# A minibinder against the UPF0225 protein THMIRHAS_13470

The target is the UPF0225 protein THMIRHAS_13470 from Piscirickettsiaceae, or possibly one domain of it.

Target sequence: MNEINLCPCNSGKLYVDCCQPLHLNAQNALTAEQLMRSRYCAFVLHDADYLLRTWHPRTRPQTIEFEKNIVWTGLNINGRKQGRKKDQQGWVTFVAHYRVVDLEEPPQTGHLHETSFFSRDSAGHWYYEDGQIK

Starting minibinder: MSEERRATATFKRKGRTIRVEVSEEKAEAFREALQRWLSRHGGSWGYYISLRAGGETEHFFVPYTLSPETVERVLREIAEEVERQ

Computed backbone of the complex, before any changes:
């Protein structure tokens, strides 16, 4: 097992022990935070199928196009409200860091600060539903 | 009649590039209006708008749930509004 396989979500775990089981549909997310981390990694890995199947139908886009000029460079979870194993909804506040790598623009870094809202369906599956920029 | 410096907002989607310009002195008003609009529409995972003003560039994410046509219309409306002020 290579240390280059650390999970992109910055949990400190290996990808195989963190987000990969969710991406492979071998496990379901147990908490809103776990879903949030796995979706961040799906954006890093350009896994549109995972993003769409974990996106609440009310807000789900028809398609996803990944920005080729954005490289995600880290995730920090700053807050949680509900979203535990027995909860039916939850909020996760995070900062996601990125670098813009466009040859026609000066190089720059930035961050996305957001509170994401998650809810469960009747079968207990967590979904990303909405977010609010901070 | 000298040329005014321009701030440019650029939005790329599906092989199209949309550009909207305002006077440089209106760039901050544009930025604030854009941020306010985005905060009302939820979700930040999506496309990005680049705002270039005074040699600086700032990026704003736009939710995937908003159509490119809606984003273009809103950018132009904000530009028209701030230019009137």
């Amino acid at each position: 097992m290579n240390e280059i396989n650390l999970c992109p979500c910055n949990s400190g775990k290996l990808y195989v022990d963190c987000c990969q089981p969710l991406h492979l549909n071998a496990q379901n997310a147990l908490t809103a935070e776990q879903l949030m981390r796995s979706r961040y990694c799906a954006f890093v890995l350009h896994d549109a199928d995972y993003l769409l199947r974990t996106w609440h139908p009310r807000t789900r886009p028809q398609t996803i196009e990944f920005e080729k000029n954005i490289v995600w460079t880290g995730l920090n979870i700053n807050g949680r409200k509900q979203g535990r194993k027995k909860d039916q909804q939850g909020w996760v506040t995070f900062v996601a860091h990125y670098r813009v790598v466009d040859l026609e623009e000066p190089p720059q870094t930035g961050h996305l600060h957001e509170t994401s809202f998650f809810s469960r369906d009747s079968a207990g599956h967590w979904y990303y539903e909405d977010g609010q920029i901070k | 009649m000298s040329e005014e410096r321009r701030a440019t907002a650029t939005f790329k989607r599906k092989g199209r590039t949309i550009r909207v310009e305002v006077s440089e002195e209106k760039a901050e008003a544009f930025r604030e209006a854009l941020q306010r609009w985005l905060s009302r529409h939820g979700g930040s995972w999506g496309y990005y708008i680049s705002l270039r003003a005074g040699g600086e560039t700032e990026h704003f994410f736009v939710p995937y749930t908003l159509s490119p046509e809606t984003v273009e219309r809103v950018l132009r409306e904000i530009a028209e509004e701030v230019e009137r002020q």

All structures and binding effects described here are computed predictions, and none is an experimental result.

## The binder's strands, helices and loops

Round 1 applies T57K/F61Y to the starting design, the first template, and predicted binding is weaker. The swaps add a positive charge and a hydroxyl to the binder's strand 4. Neither design has a reliable placement on the target, so contacts cannot explain the decline.

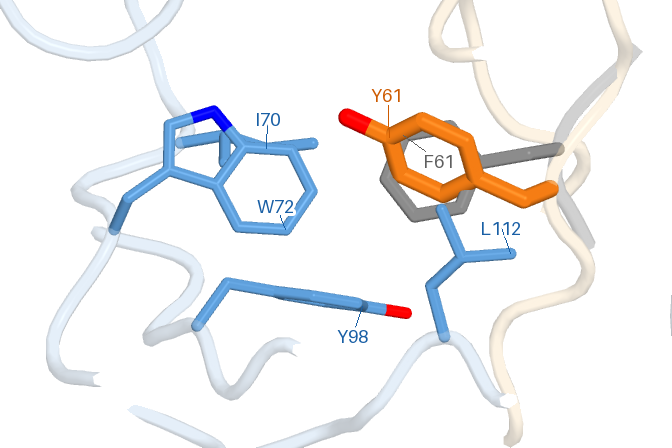
F61Y near target Ile70, Trp72, Tyr98 and Leu112, with the old side chain in gray, the new one in orange and target residues in blue. Here and below, any dashes link polar atoms that lie close in one sampled model; a bond that most other predictions lack is treated as absent in the text.

In round 2, V74I leaves predicted affinity essentially unchanged. It adds one carbon to a branched side chain in helix 2, and the binding mode stays uncertain. The swap is not kept.

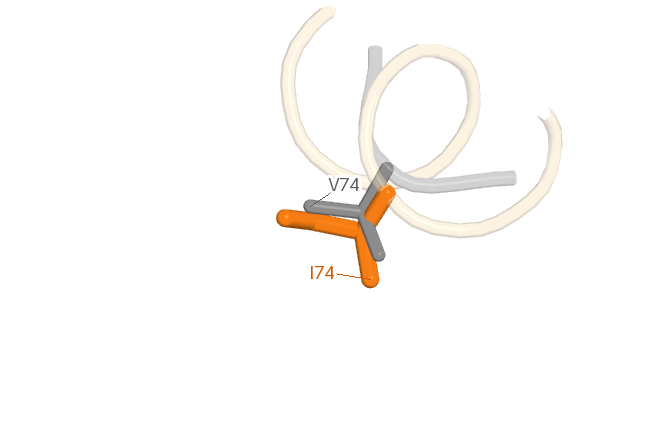
V74I, with no target residue near enough to be drawn.

S44G/S67N, in round 3, is expected to make little difference. One loop position loses its side chain and another gains an amide, but the binder still has no well-defined position. The template stands.

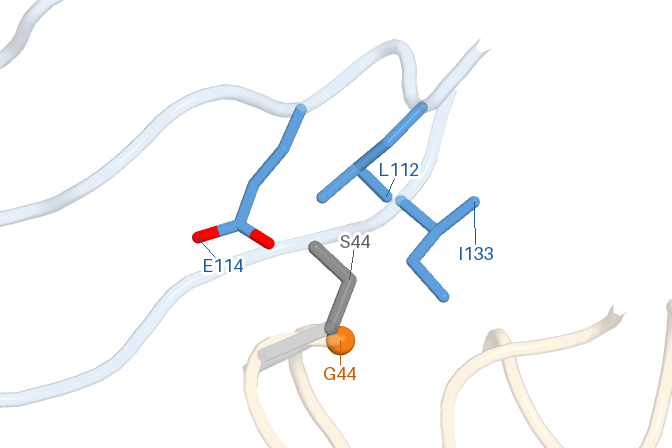
S44G with target Leu112, Glu114 and Ile133.

Round 4 brings G42Q/T65L, which is expected to hurt. Both swaps enlarge loop residues, and the first gives up glycine's backbone freedom. With no dependable model of the complex the cause is unknown, and the pair is dropped.

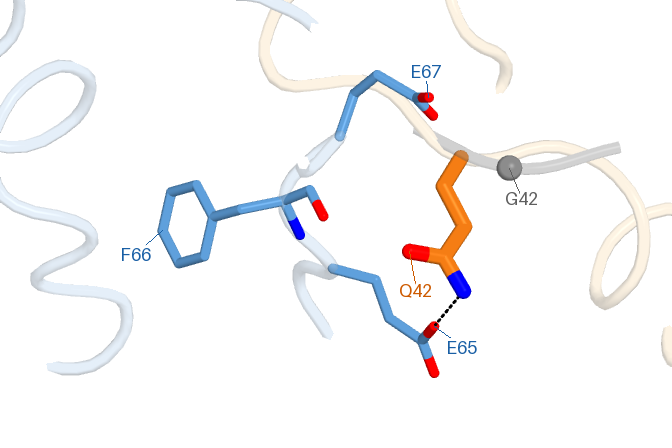
G42Q near target Glu65, Phe66 and Glu67, with the old binder laid onto the new pose.

## The target's acidic loop at Glu65 and Glu67

With Y47H/E58N in round 5, predicted affinity increases sharply. The binder now takes up a defined position. His47, in strand 3, rests against target Glu65 and Glu67, hydrogen bonding to the backbone of the first and also to the second. A compact ring that can donate hydrogen bonds plausibly suits this acidic loop. Asn58, in strand 4, makes no lasting contact, but losing a negative charge could also help near an acidic surface, so the credit cannot be divided. This design becomes the template.

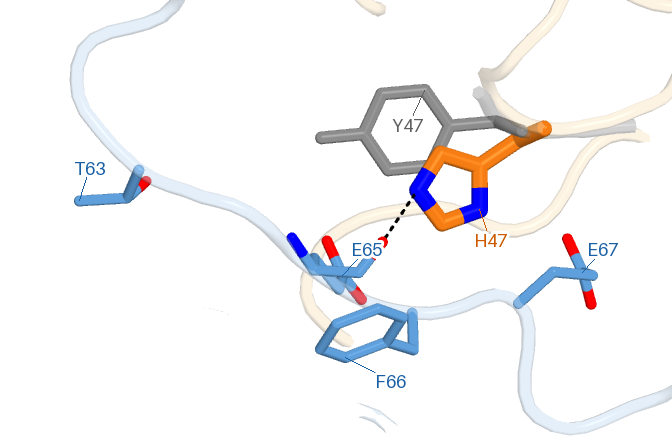
Y47H with target Thr63, Glu65, Phe66 and Glu67.

## Helix 1 and the target's C-terminal strand

Round 6 makes S39N alone, and predicted binding is about the same. Ser39, in the binder's helix 1, has no persistent contact, whereas Asn39 reaches target Gln132. Meanwhile binder His47 loses its hydrogen bond to the target's Glu65 backbone, which may offset the gain. The template is unchanged.

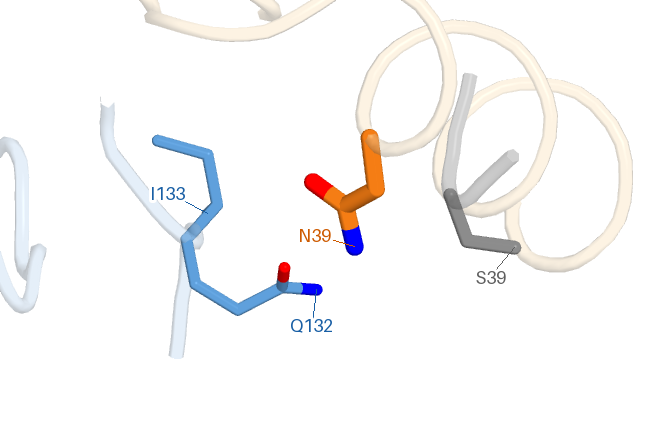
S39N beside target Gln132 and Ile133.

S39N/G46N/T65S, in round 7, is predicted to impair binding severely. The binder loses its defined placement. In the template's loops, Gly46 only grazes target Glu67 and Thr65 has no stable contact. Since S39N alone is neutral, suspicion falls on the other swaps, perhaps because the loop needs glycine's flexibility at 46. The set is discarded.

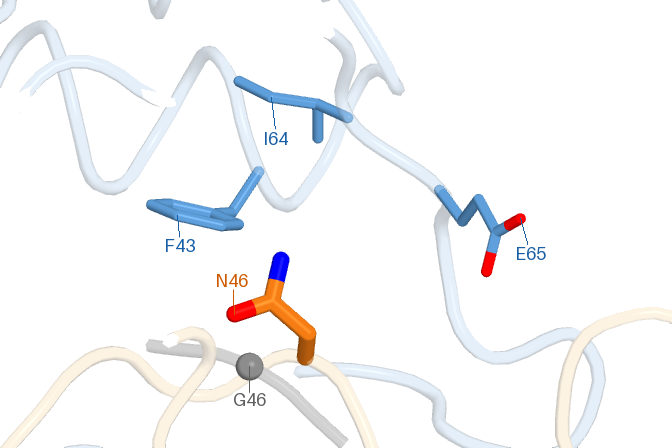
G46N near target Phe43, Ile64 and Glu65.

Round 8 combines S39N/F60I, which is expected to enhance affinity. Binder Asn39 lies against target Gln132, bonds to it through its own backbone, and hydrogen bonds to the backbone of Ile133. Binder Gln35 also settles on Ile133, although Lys12 loses its salt bridges to target Asp102 and Glu104, and Gly43 its backbone bond to target Gly131.

Position 60, in strand 4, has no steady contact with either side chain. Comparison with round 6 nevertheless suggests that Ile60 contributes, possibly by adjusting how the binder packs internally. Both swaps enter the template.

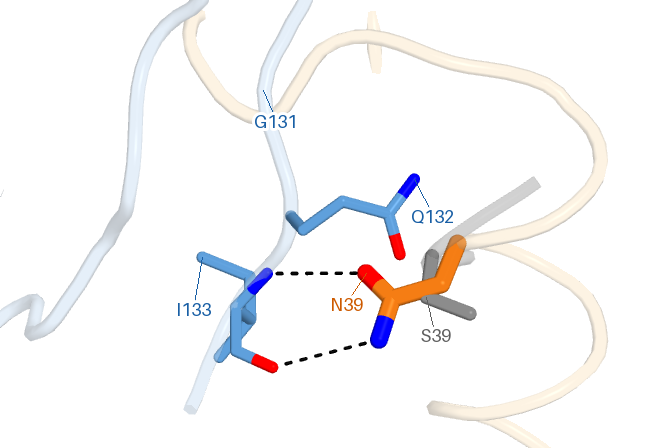
S39N with target Gly131, Gln132 and Ile133, with the old binder laid onto the new pose.

## The target's aromatic face and its rim

Predicted affinity decreases steeply with S44V/H47R in round 9. No reliable complex remains. The template's Ser44 brushes target Glu114, Tyr128 and Ile133, and a branched valine may fit that loop poorly. Arginine complements the charge of target Glu65 and Glu67, but may not reproduce the geometry of His47. Either swap could be responsible, and neither is kept.

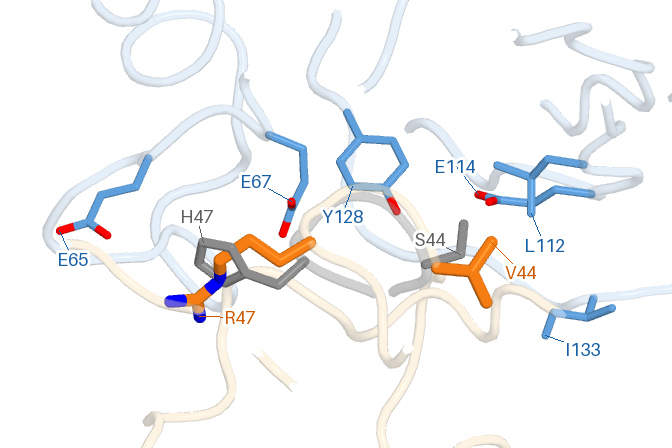
S44V/H47R with target Glu65, Glu67, Leu112, Glu114, Tyr128 and Ile133.

Round 10 introduces N39M/Y64Q, and predicted binding is much weaker. Methionine has no amide, and binder Met39 merely skims target Gln132 and Ile133, without Asn39's hydrogen bonds. In a binder loop, Tyr64 had covered target Trp55, Pro61 and Ile64. Gln64 keeps Trp55 and Ile64 and bonds to the target's Glu65 backbone, but puts a polar group on a nonpolar patch. Binder Lys14 and Gly43 gain backbone hydrogen bonds, while Gln35, His47 and Thr57 lose packing. The template stays.

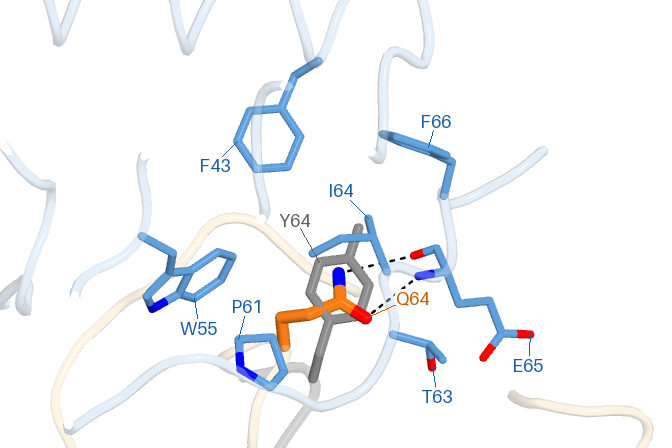
Y64Q among target Phe43, Trp55, Pro61, Ile64 and Glu65.

S44F/H59V/Y64K, in round 11, is expected to hurt badly. The model no longer places the binder with confidence. His59, in strand 4, had hydrogen bonded to target Tyr98 and Gln108 and packed against Tyr98 and Val100, and a valine side chain cannot form such bonds. The other swaps put a large ring at 44 and a charge at 64. Any of these could be costly, and all are dropped.

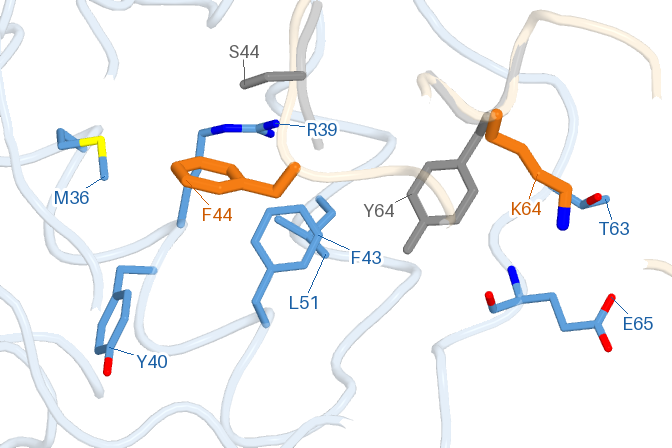
S44F/Y64K near target Met36, Arg39, Tyr40, Phe43 and Glu65, with the variant laid onto the earlier design's pose.

In round 12, K14A/F61S is predicted to impair binding greatly. The binding mode becomes uncertain. Binder Lys14, in a loop, has only marginal contact with target Glu65, but Phe61 sits against target Ile70, Trp72, Tyr98 and Leu112. A small polar serine would leave that hydrophobic cluster uncovered, making it the likelier cause, though the swaps are not separated. The template is retained.

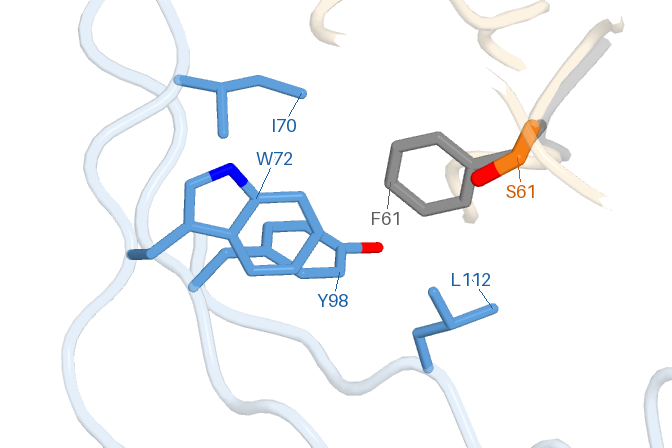
F61S with target Ile70, Trp72, Tyr98 and Leu112, with the variant laid onto the earlier design's pose.

Round 13 makes Y48W/Y64G, and predicted affinity decreases markedly. Again no dependable placement emerges. Tyr48, in strand 3, had lain against target Glu67 and Ile70, where tryptophan may fit less well. Glycine at 64 removes the whole side chain from the target's Trp55 patch and may loosen the loop. Neither is carried forward.

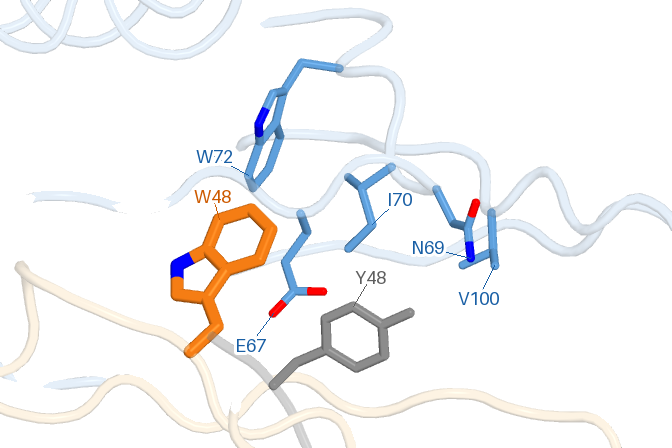
Y48W with target Glu67, Asn69, Ile70, Trp72 and Val100.

N39Y/Y48I, in round 14, is expected to reduce affinity substantially. Binder Tyr39 still touches and hydrogen bonds to target Gln132, but lacks the bond to the Ile133 backbone. Ile48 preserves packing on target Glu67 and Ile70 and adds a backbone bond to Glu67. Elsewhere, binder Gln35 leaves target Ile133 and Thr57 leaves Gln108. These modest changes do not fully account for so large a decline, and the variant is set aside.

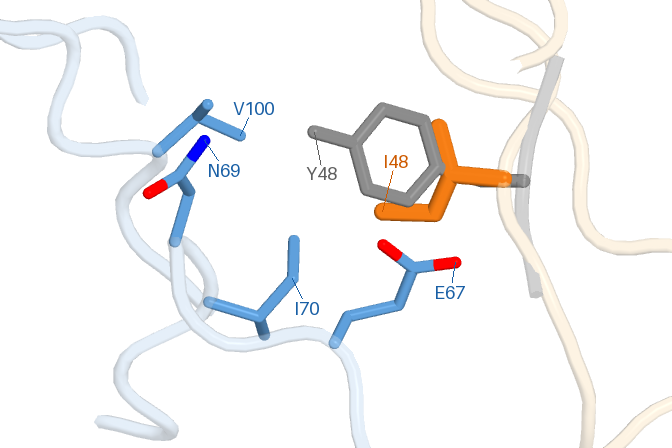
Y48I with target Glu67, Asn69, Ile70 and Val100.

Predicted binding is far weaker with S44N/F61Y in round 15. The binder's position is no longer well defined. Tyrosine would bring a hydroxyl into the largely nonpolar site around target Ile70 and Leu112, while asparagine, like valine and phenylalanine before it, enlarges binder position 44. Both explanations are plausible, and the template stays.

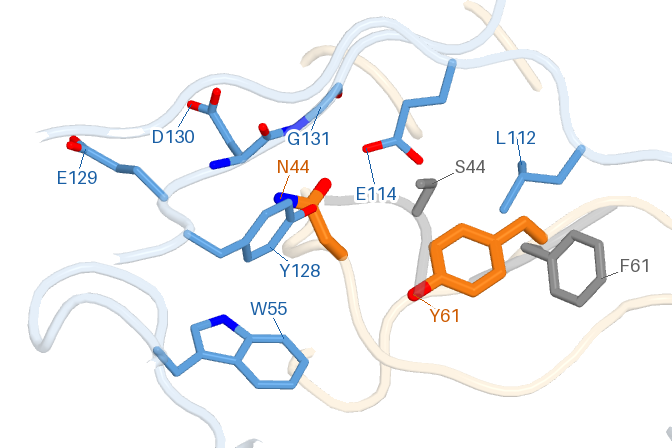
S44N/F61Y with target Trp55, Leu112, Glu114, Tyr128, Asp130 and Gly131, with the variant laid onto the earlier design's pose.

## The binder loops and strand 4 across the interface

Round 16 applies S44G/W45L/T57R, which is predicted to improve binding. Where Ser44 made only glancing contacts, Gly44 hydrogen bonds through its backbone to target Glu114, perhaps because it lets the loop approach more closely. Leu45 keeps Trp45's contacts with target Tyr40, Phe43, Trp72, Phe94 and Leu112, giving up Ala96, so a smaller hydrophobe appears sufficient.

In strand 4, Thr57 had touched only target Gln108. The longer, charged Arg57 lies along Glu105, Pro106 and Gln108, forming a salt bridge with Glu105 and hydrogen bonds with Gln108 and the Pro106 backbone. Binder Lys12 and Gly43 recover the interactions lost in round 8, while Gln35 leaves target Ile133 and Tyr64 leaves Trp55. No swap can be credited alone, and all three join the template.

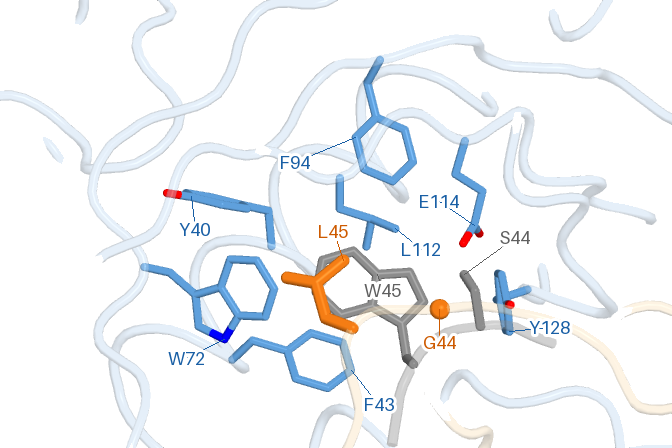
S44G/W45L with target Tyr40, Phe43, Trp72, Phe94, Leu112, Glu114 and Tyr128.

Y64M, in round 17, is expected to help. Binder Tyr64 had rested on target Phe43, Pro61 and Ile64, and Met64 trades Pro61 for Trp55. A flexible nonpolar chain probably adapts well to this patch, consistent with the poor predictions for variants carrying glutamine, lysine or glycine here. Binder Lys14 gains a backbone bond to target Glu65 and His59 a hydrogen bond to Glu105. Binder Tyr48 loses contact with target Val100, and Arg57 sheds its side-chain bonds to Pro106 and Gln108. The swap is adopted into the template.

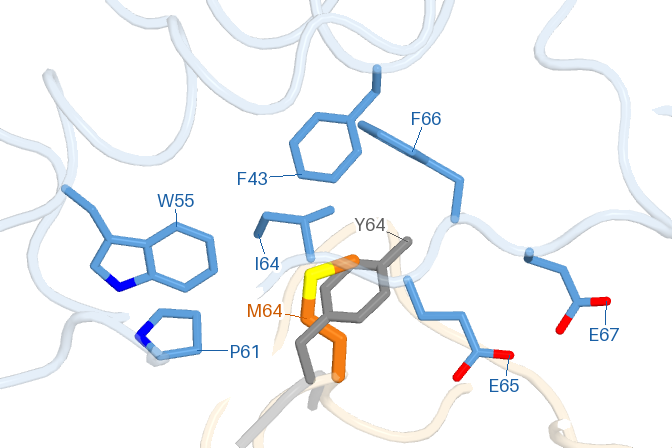
Y64M among target Phe43, Trp55, Pro61, Ile64 and Glu65.

With L45Q/Y48A in round 18, predicted affinity decreases sharply. The binder shifts on the target. Polar Gln45 abandons most of the hydrophobic pocket, keeping target Phe43 and hydrogen bonding instead to Arg39 and Tyr128. Binder Ala48 holds on to target Glu67 but no longer reaches Asn69 or Ile70. Helix 1 gains contacts at target Gln132 and Ile133, while binder Lys12 loses its salt bridges and Lys14 its backbone bond. The new contacts apparently cannot replace the lost burial, and the template stands.

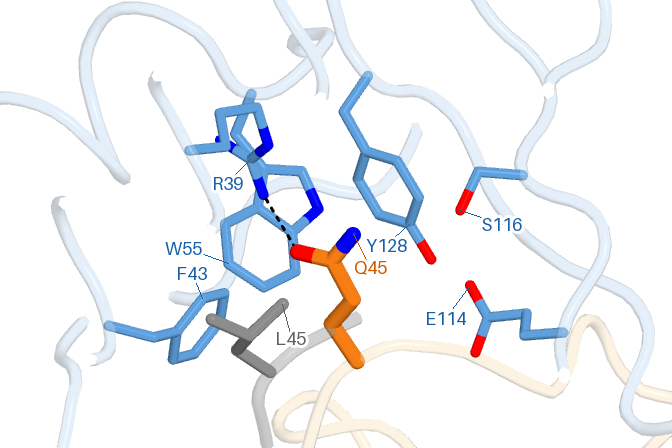
L45Q with target Arg39, Phe43, Trp55, Glu114, Ser116 and Tyr128, with the old binder laid onto the new pose.

Round 19 makes G43I/R57K, which is expected to reduce affinity considerably. Binder Gly43 had paired backbone to backbone with target Gly131. Ile43 loses that bond and only brushes its neighbours, suggesting a poor fit for a branched side chain. Lys57 keeps the salt bridge with target Glu105 but not the backbone bond to Gln108. Packing also thins at binder Leu45, Tyr48 and His59. The blame cannot be apportioned, and both swaps are dropped.

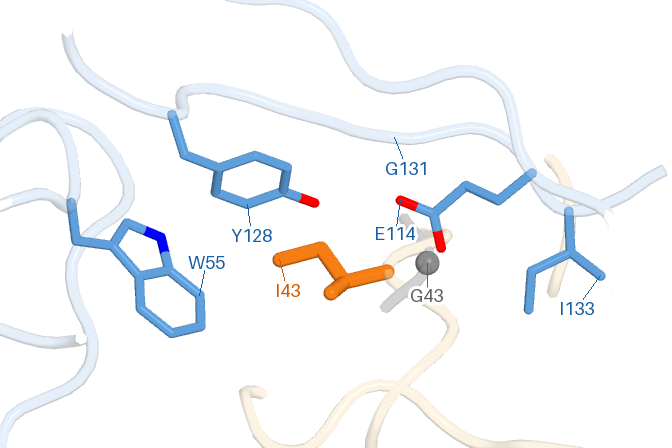
G43I with target Trp55, Glu114, Tyr128, Gly131 and Ile133.

## What the target asks of a binder

The best design is the template from round 17, carrying S39N/S44G/W45L/Y47H/T57R/E58N/F60I/Y64M. Its predicted binding is far stronger than that of the starting design, and its interface is modelled with confidence.

Final minibinder: MSEERRATATFKRKGRTIRVEVSEEKAEAFREALQRWLNRHGGGLGHYISLRAGGERNHIFVPMTLSPETVERVLREIAEEVERQ

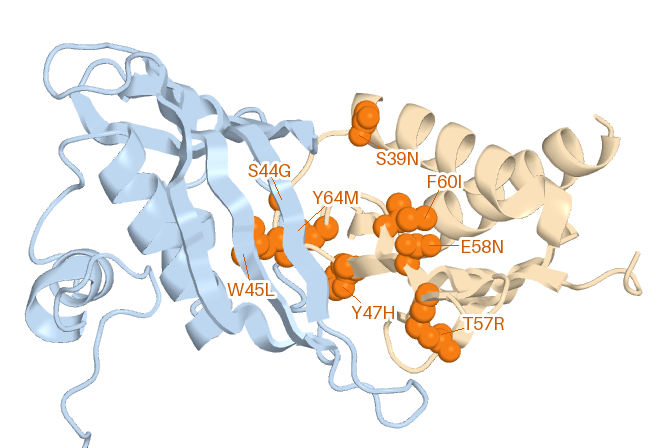
The whole final complex, with the target in pale blue, the binder in pale orange and the side chains that differ from the start as orange spheres.

The predictions favor a nonpolar center. Binder Leu45 occupies the pocket of target Tyr40, Phe43, Trp72, Phe94 and Leu112, Phe61 covers Ile70, Trp72, Tyr98 and Leu112, and flexible Met64 lies on Phe43, Trp55 and Ile64. Binder Tyr48 extends this packing toward target Asn69 and Ile70.

Around the center, they favor positive charges and hydrogen bond donors facing the acidic loops. Binder His47 and Arg13 meet target Glu65, with His47 also holding Glu67. Binder Lys12 pairs with target Asp102 and Glu104, Arg57 with Glu105, and His59 bonds to Tyr98 and Glu105. Backbone bonds secure another edge, joining binder Asn39, Gly43 and Gly44 to target Gln132, Gly131 and Glu114, respectively.

The predictions argue against polar or very small residues at binder positions 45, 61 and 64, added bulk at 43, 44 and 46, and replacing Asn39, His47, Tyr48 or His59. Most of these warnings come from combined swaps, so they are less certain for any single position.